Target, a rhodanese-like domain-containing protein: MTDVLAHDAELDAAGLNCPLPLLKAKMALNKMGSGQTLKVIATDAGSQRDIRTFARLAGHELLREEVDAGTYRYWLRKA

Starting binder, a nanobody (VHH): EVQLVESGGGLVKPGGSLRLSCAASGFTISDHLMAWFRQAPGKEREFVSAILTLGNTHYADSVKGRFTISRDNAKNSLYLQMNSLRAEDTAVYYCAAEFFEYRGYRISFEAVWGQGTLVTVSS

In silico complex, binder last:
Amino acid sequence: MTDVLAHDAELDAAGLNCPLPLLKAKMALNKMGSGQTLKVIATDAGSQRDIRTFARLAGHELLREEVDAGTYRYWLRKA
Amino acid sequence: EVQLVESGGGLVKPGGSLRLSCAASGFTISDHLMAWFRQAPGKEREFVSAILTLGNTHYADSVKGRFTISRDNAKNSLYLQMNSLRAEDTAVYYCAAEFFEYRGYRISFEAVWGQGTLVTVSS
Repeated sequence: MTDVLAHDAELDAAGLNCPLPLLKAKMALNKMGSGQTLKVIATDAGSQRDIRTFARLAGHELLREEVDAGTYRYWLRKA
Repeated sequence: EVQLVESGGGLVKPGGSLRLSCAASGFTISDHLMAWFRQAPGKEREFVSAILTLGNTHYADSVKGRFTISRDNAKNSLYLQMNSLRAEDTAVYYCAAEFFEYRGYRISFEAVWGQGTLVTVSS
């Protein structure tokens, strides 16, 4: 069994094109508390650049990225 | 009932300007992610611009520098100022609102769409 990072919320953004996965992640994190972790699931490859850039600019920590057959998973800890 | 009604579309020459409006009813727009999308004939609906609850704005690369999204919370309305219009901007423009839904720790969004307003950029 693969060990999965704990997360406080999960956002399914599969099937959505850039920049929607990013925008929805921003909205979700805005409703979360500092130190909580959001898991984001996306299928648009452009989400990788968007999520990485957002984490750096907003000061959130990108704890983990996974890429598996066109599915992208991101774990973001709210600053 | 939740409703979005777009207006302001029309025929304009290249280089011209238009301002689109989206009147919202049944909810407060400042509580939601508000966006403009567009769909040209034979193409998929594409993202144009968004304004988030905190006022942050985002633009598609193809419109950045020419289009400006804004909202007027007192009028509960969303706007898109379109400048330096090009033939490629010809499309039906849609206003959209994203609604948050929590189920346990899962987060989902539901979109509400207006019926659209046609913008034609032609000589």

The site has two parts. A helical stretch of the target, including Leu20, Leu23, Lys24, Lys26, Met27 and Lys31, meets all three binder CDRs and two framework phenylalanines. Beside it, a target strand running from Ala9 to Asp12 pairs with the CDR3 backbone. Residues are numbered sequentially along each chain, not by an antibody scheme, and every edit is in the binder. All structures and binding effects here are computed, not measured.

Q: Binder Tyr102, in CDR3, only grazes target Ala28 and Lys31. What does p.Tyr102Ile do?

A: Predicted binding stays about the same, so the starting design remains the current lead. Ile102 finds no steady partner, while binder Leu54 and His58 stop packing against target Asn30 and Lys26, respectively. The tyrosine ring probably contributes little.

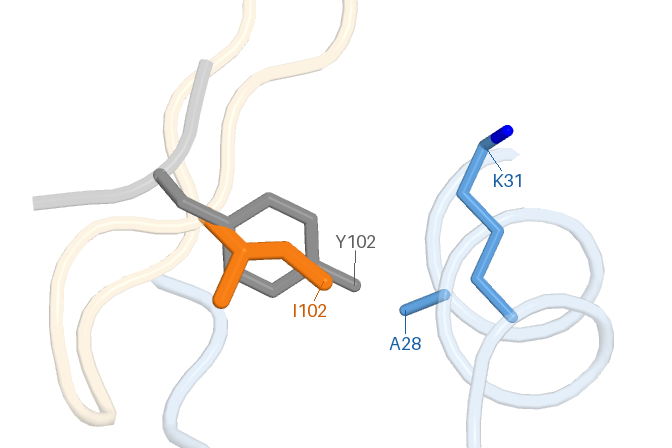
Edit p.Tyr102Ile, with the old side chain gray, the new one orange, and target Ala28 and Lys31 blue. Each close-up shows one of several predicted models, with close polar atoms joined by dashes; the discussion ignores those that don't recur across predictions.

Q: Binder Phe100, in CDR3, rests on target Met27, Ala28 and Lys31. How does p.Phe100Asp fare?

A: It is predicted to impair binding. The variant has no reliable pose, but a carboxylate may be costly to strip of water beside these largely nonpolar surfaces.

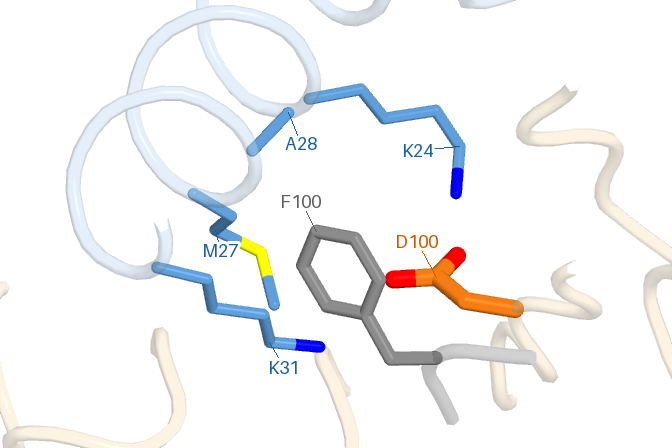
Edit p.Phe100Asp beside target Lys24, Met27, Ala28 and Lys31.

Q: In CDR1, binder Leu33 touches target Leu23 and Met27. What follows from p.Leu33Phe?

A: Predicted binding is essentially unchanged, and the edit is not kept. Phe33 touches only target Leu23, and binder Leu54 and His58 lose their packing on target Asn30 and Lys26. The larger ring seems to offer no better fit.

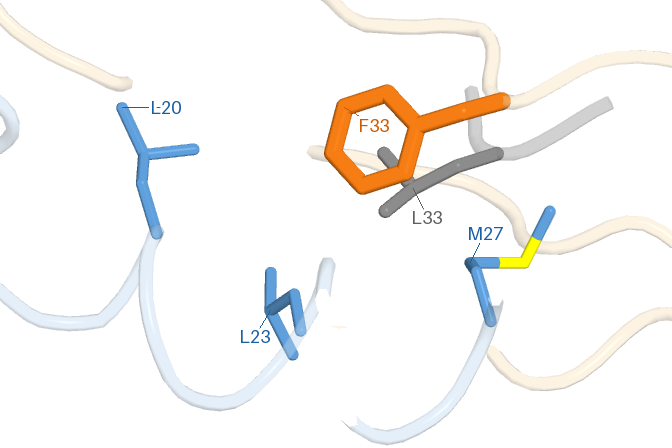
Edit p.Leu33Phe beside target Leu20, Leu23 and Met27.

Q: Binder Thr53, in CDR2, lies against target Met27. What about p.Thr53Met?

A: This edit is predicted to impair binding. No dependable pose emerges; a long, flexible side chain may fit poorly where small, polar threonine sits.

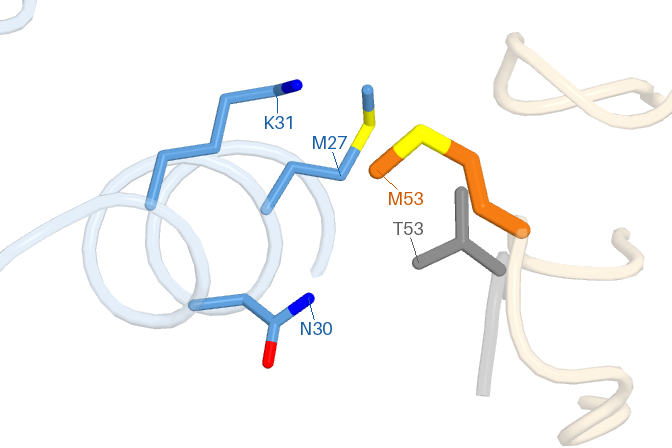
Edit p.Thr53Met near target Met27, Asn30 and Lys31.

Q: Binder Tyr105, in CDR3, covers target His7, Ala9 and Glu10 and shares a backbone hydrogen bond with Glu10. What does p.Tyr105Ile bring?

A: It is predicted to improve binding, and this variant becomes the current lead. Ile105 keeps the backbone bond without the ring's packing, and binder Phe100 loses touch with target Met27. Lost contacts do not explain a gain, but beta-branched isoleucine favors an extended backbone and may steady the strand pairing.

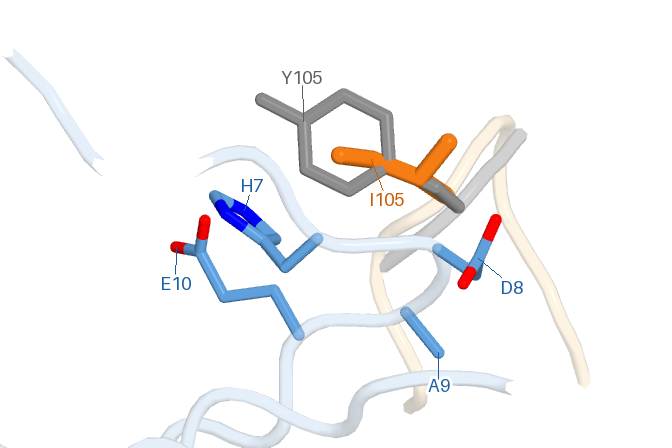
Edit p.Tyr105Ile along target His7, Asp8, Ala9 and Glu10.

Q: Next along CDR3, binder Arg106 forms a salt bridge with target Glu10. How does p.Arg106Lys compare?

A: The prediction is about level, so the current lead stands. Lys106 keeps the positive charge but only brushes target Glu10, and binder Phe47 loses contact with target Leu20. The salt bridge appears to be worth little.

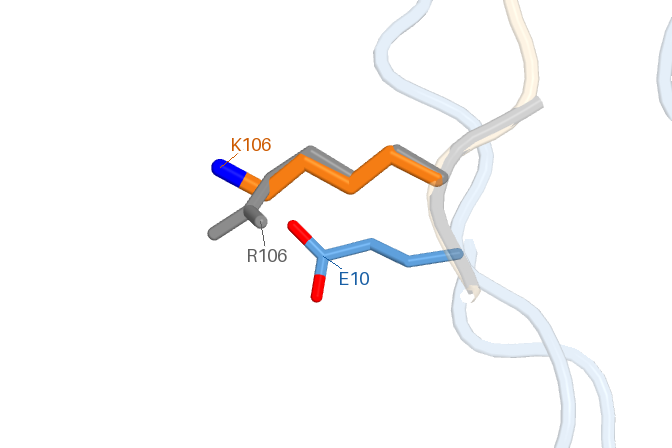
Edit p.Arg106Lys opposite target Glu10.

Q: In the current lead, binder His58 of CDR2 leans on target Leu23. What happens with p.His58Ile?

A: The swap is predicted to impair binding. The pose is uncertain, though a branched aliphatic group may be a poor substitute for a flat ring that can hydrogen-bond.

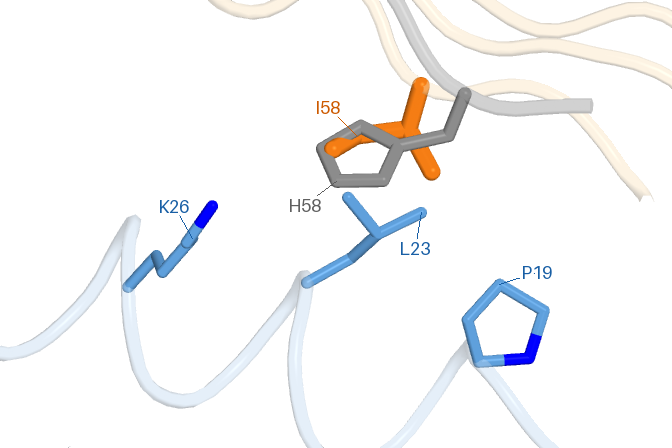
Edit p.His58Ile near target Pro19, Leu23 and Lys26.

Q: Back at binder Thr53, against target Met27, what does p.Thr53Ile do?

A: It is predicted to impair binding severely, leaving no trustworthy pose. Isoleucine keeps threonine's branching but, like methionine, adds bulk and removes the hydroxyl, so small size or polarity probably matters here.

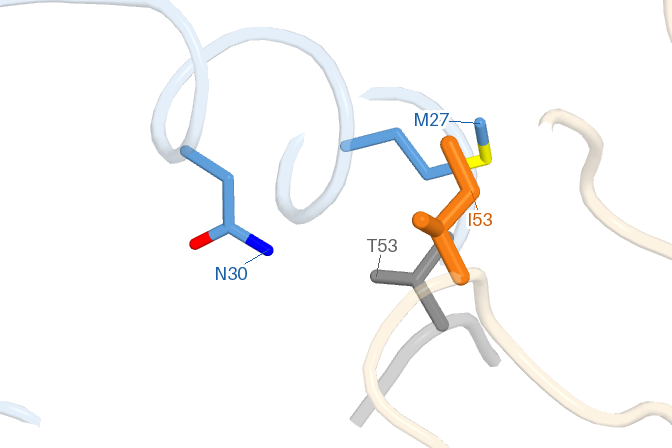
Edit p.Thr53Ile beside target Met27 and Asn30.

Q: What if p.His58Lys replaces the binder ring that touches target Leu23?

A: This is predicted to impair binding greatly. The variant cannot be placed with confidence. Repulsion from target Lys26 could add to the cost of losing the ring, which would explain why lysine fares worse than isoleucine.

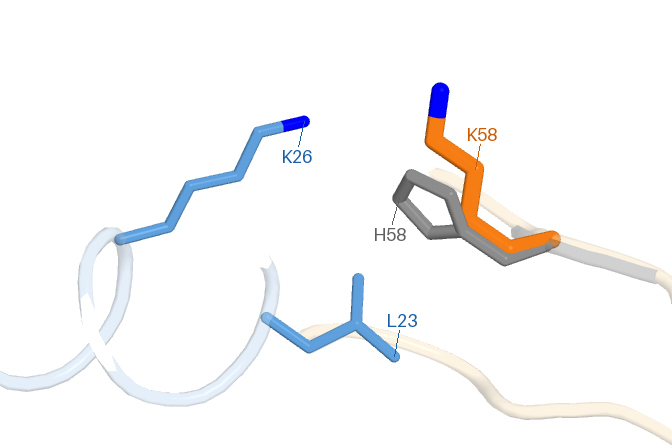
Edit p.His58Lys, laid onto the earlier design's pose, with target Leu23 and Lys26.

Q: Binder Ile107, in CDR3, packs along target Ala9, Glu10 and Leu11, and its backbone hydrogen-bonds to that of Glu10. How does p.Ile107Ser turn out?

A: The edit is predicted to impair binding sharply. There is no reliable pose to inspect, but serine presumably removes nonpolar packing that supports the paired backbones.

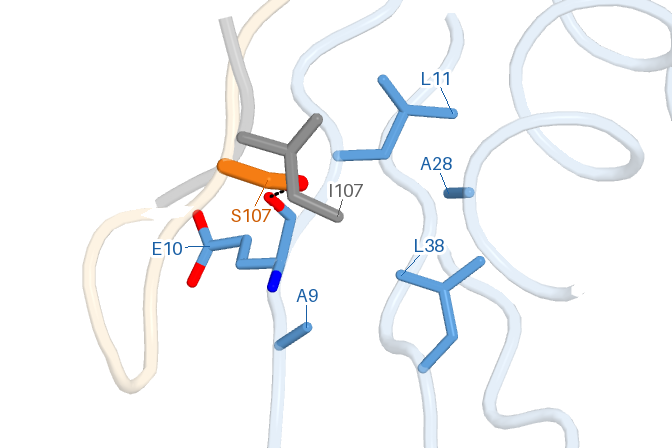
Edit p.Ile107Ser among target Ala9, Glu10, Leu11, Ala28 and Leu38.

Q: Binder Phe100 now contacts target Ala28 and Lys31. What comes of p.Phe100Lys?

A: Lysine is predicted to impair binding heavily, and its contacts cannot be assigned. Together with aspartate, it suggests that either charge is unwelcome here, and a positive one may also repel target Lys31.

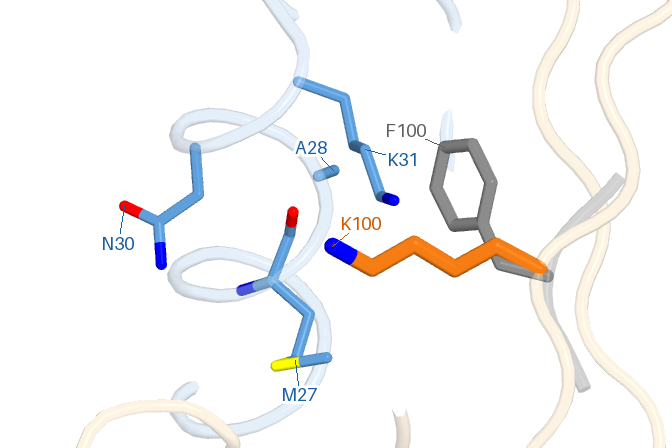
Edit p.Phe100Lys, laid onto the earlier design's pose, with target Met27, Ala28, Asn30 and Lys31.

Q: With binder Ile107 lying along target Ala9, Glu10 and Leu11, what does p.Ile107Tyr do?

A: Tyrosine is predicted to impair binding. The model settles on no convincing pose. Since a smaller and a larger residue both lose, the position may need isoleucine's compact, nonpolar shape.

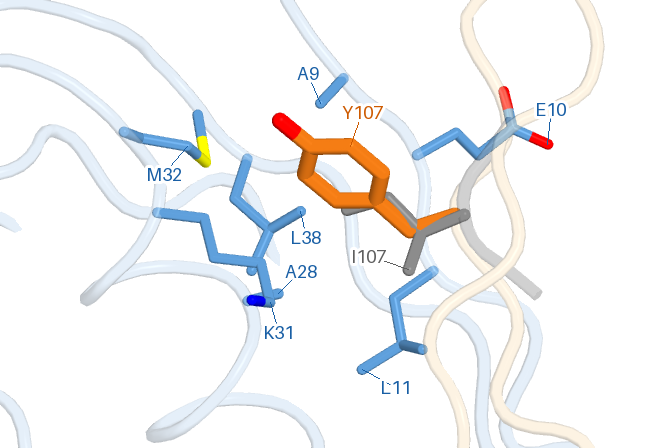
Edit p.Ile107Tyr among target Ala9, Glu10, Leu11, Ala28, Lys31, Met32 and Leu38.

Q: Binder Phe100 still rests on target Ala28 and Lys31. How does p.Phe100Gln fare?

A: Glutamine is predicted to improve binding and joins Ile105 in the current lead. Gln100 packs only against target Lys31, so contacts alone do not account for the gain. A neutral amide may suit this border between nonpolar and charged surface, without the penalty that aspartate and lysine seem to pay.

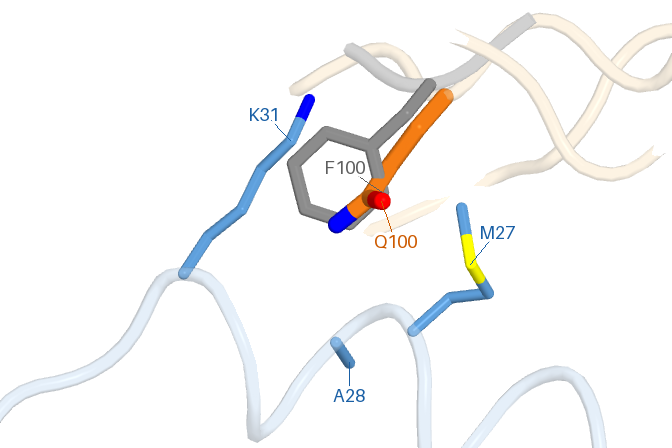
Edit p.Phe100Gln beside target Met27, Ala28 and Lys31.

Q: Binder Leu33 still touches target Leu23 and Met27. What does p.Leu33Phe do with Gln100 and Ile105 in place?

A: This time it is predicted to impair binding. Phe33 reaches both target residues, so the contacts give no explanation. The edit was neutral earlier, which suggests that tolerance for the ring depends on the rest of the binder.

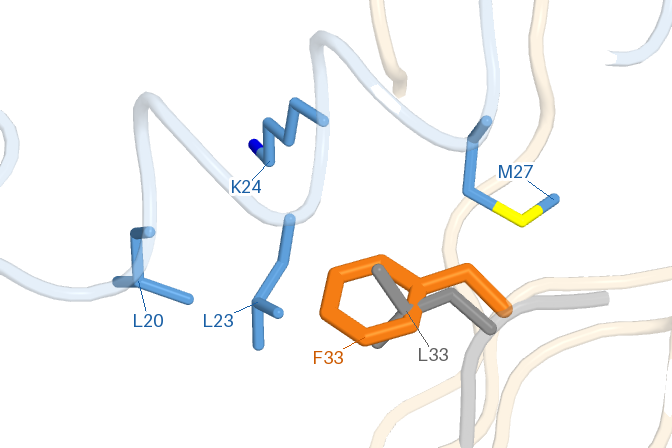
Edit p.Leu33Phe beside target Leu20, Leu23, Lys24 and Met27.

Q: Binder Tyr102 now just skims target Lys31. What is the effect of p.Tyr102Arg?

A: It is predicted to improve binding greatly and is carried into the current lead. Arg102 hydrogen-bonds to the backbone of target Asp8, in the loop before the strand. Its long reach and hydrogen-bond donors probably give CDR3 an anchor that neither tyrosine nor isoleucine supplies.

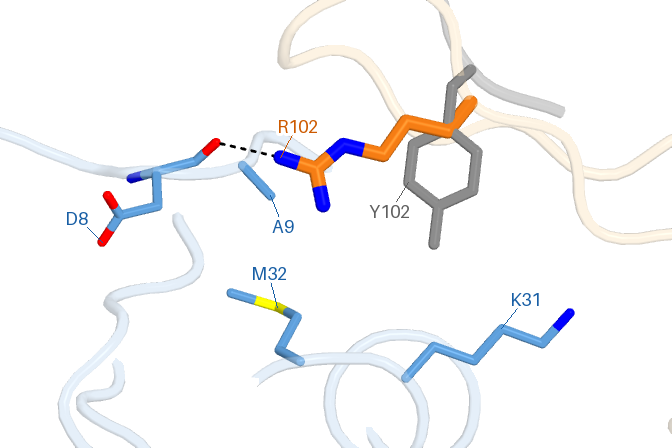
Edit p.Tyr102Arg near target Asp8, Ala9, Lys31 and Met32.

Q: Binder Asn56, in CDR2, makes marginal contact with target Lys26. What does p.Asn56Glu change?

A: Predicted binding hardly moves, and the edit is left out. Glu56 forms a salt bridge with target Lys26, but binder His58 loses its hydrogen bond and packing with that lysine. One interaction apparently replaces another.

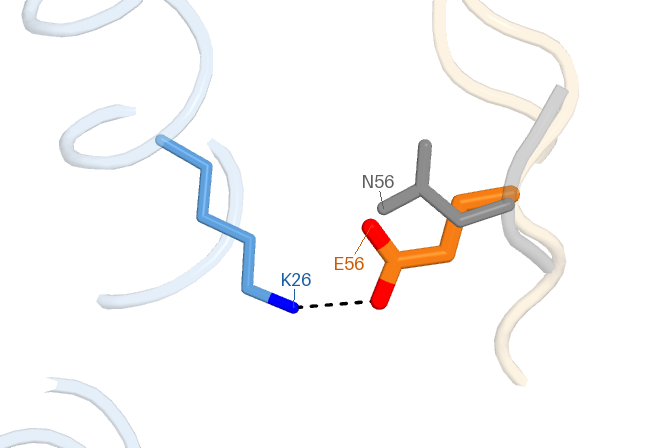
Edit p.Asn56Glu opposite target Lys26.

Q: Binder Ile107 now sits against target Ala9 and Ala28, still backbone-bonded to Glu10. How does p.Ile107Tyr behave in this setting?

A: It is predicted to impair binding severely. Tyr107 retains those contacts and adds target Lys31 and Met32. Binder Gln100 leaves target Lys31 to pack on Met27 and hydrogen-bond to its backbone, while binder Ile105 gains packing on target Glu10. The ring may crowd the space between strand and helix, so extra contacts need not mean a better fit.

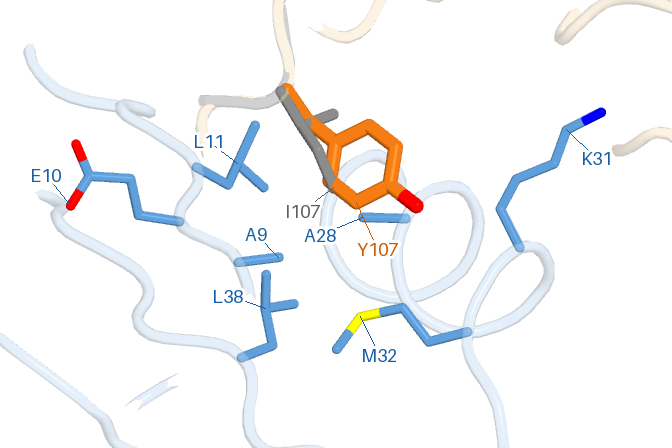
Edit p.Ile107Tyr with target Ala9, Glu10, Leu11, Ala28, Lys31, Met32 and Leu38.

Q: Binder Arg106 by now only brushes target Glu10. What about p.Arg106His?

A: It is predicted to leave binding much as it is, and arginine stays. His106 likewise makes little contact with target Glu10, suggesting again that this side chain matters little.

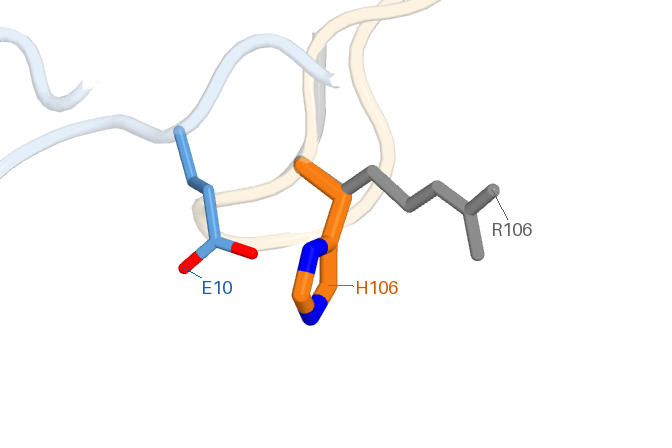
Edit p.Arg106His opposite target Glu10.

The best design overall combines p.Phe100Gln, p.Tyr102Arg and p.Tyr105Ile, all in CDR3. It is predicted to bind far better than the start, and its interface is modelled with confidence.

Final binder: EVQLVESGGGLVKPGGSLRLSCAASGFTISDHLMAWFRQAPGKEREFVSAILTLGNTHYADSVKGRFTISRDNAKNSLYLQMNSLRAEDTAVYYCAAEFQERRGIRISFEAVWGQGTLVTVSS

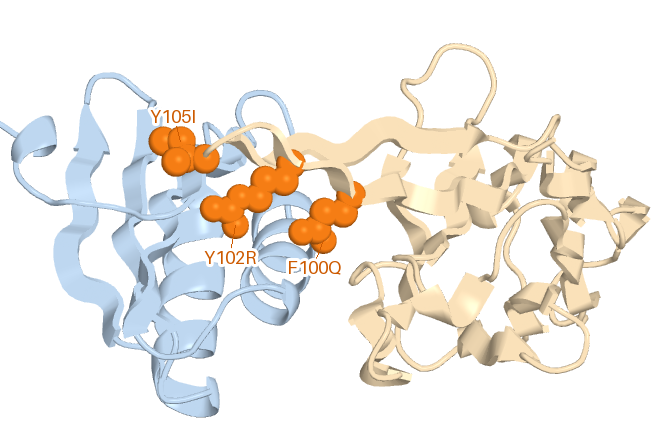
The final complex, with the target pale blue, the binder pale orange, and side chains that differ from the start as orange spheres.

The predictions favor a binder that holds helix and strand together. On the helix side, binder Leu33, Phe37, Phe47, Leu52 and Phe109 cover target Pro19, Leu20, Leu23 and Met27, while binder Glu98 pairs with target Lys24. Of these binder positions only 33 is varied, and leucine is the safer choice. In CDR2, the predictions favor small, polar Thr53 and the hydrogen-bonding ring of His58.

In CDR3, they favor isoleucines at 105 and 107, both backbone-bonded to target Glu10, neutral glutamine at 100 against target Lys31, and arginine at 102 reaching the backbone of target Asp8. Salt bridges from binder positions 56 and 106 seem to add little. The predictions argue against a charge at binder position 100, larger nonpolar residues at 53, isoleucine or lysine at 58, and serine or tyrosine at 107.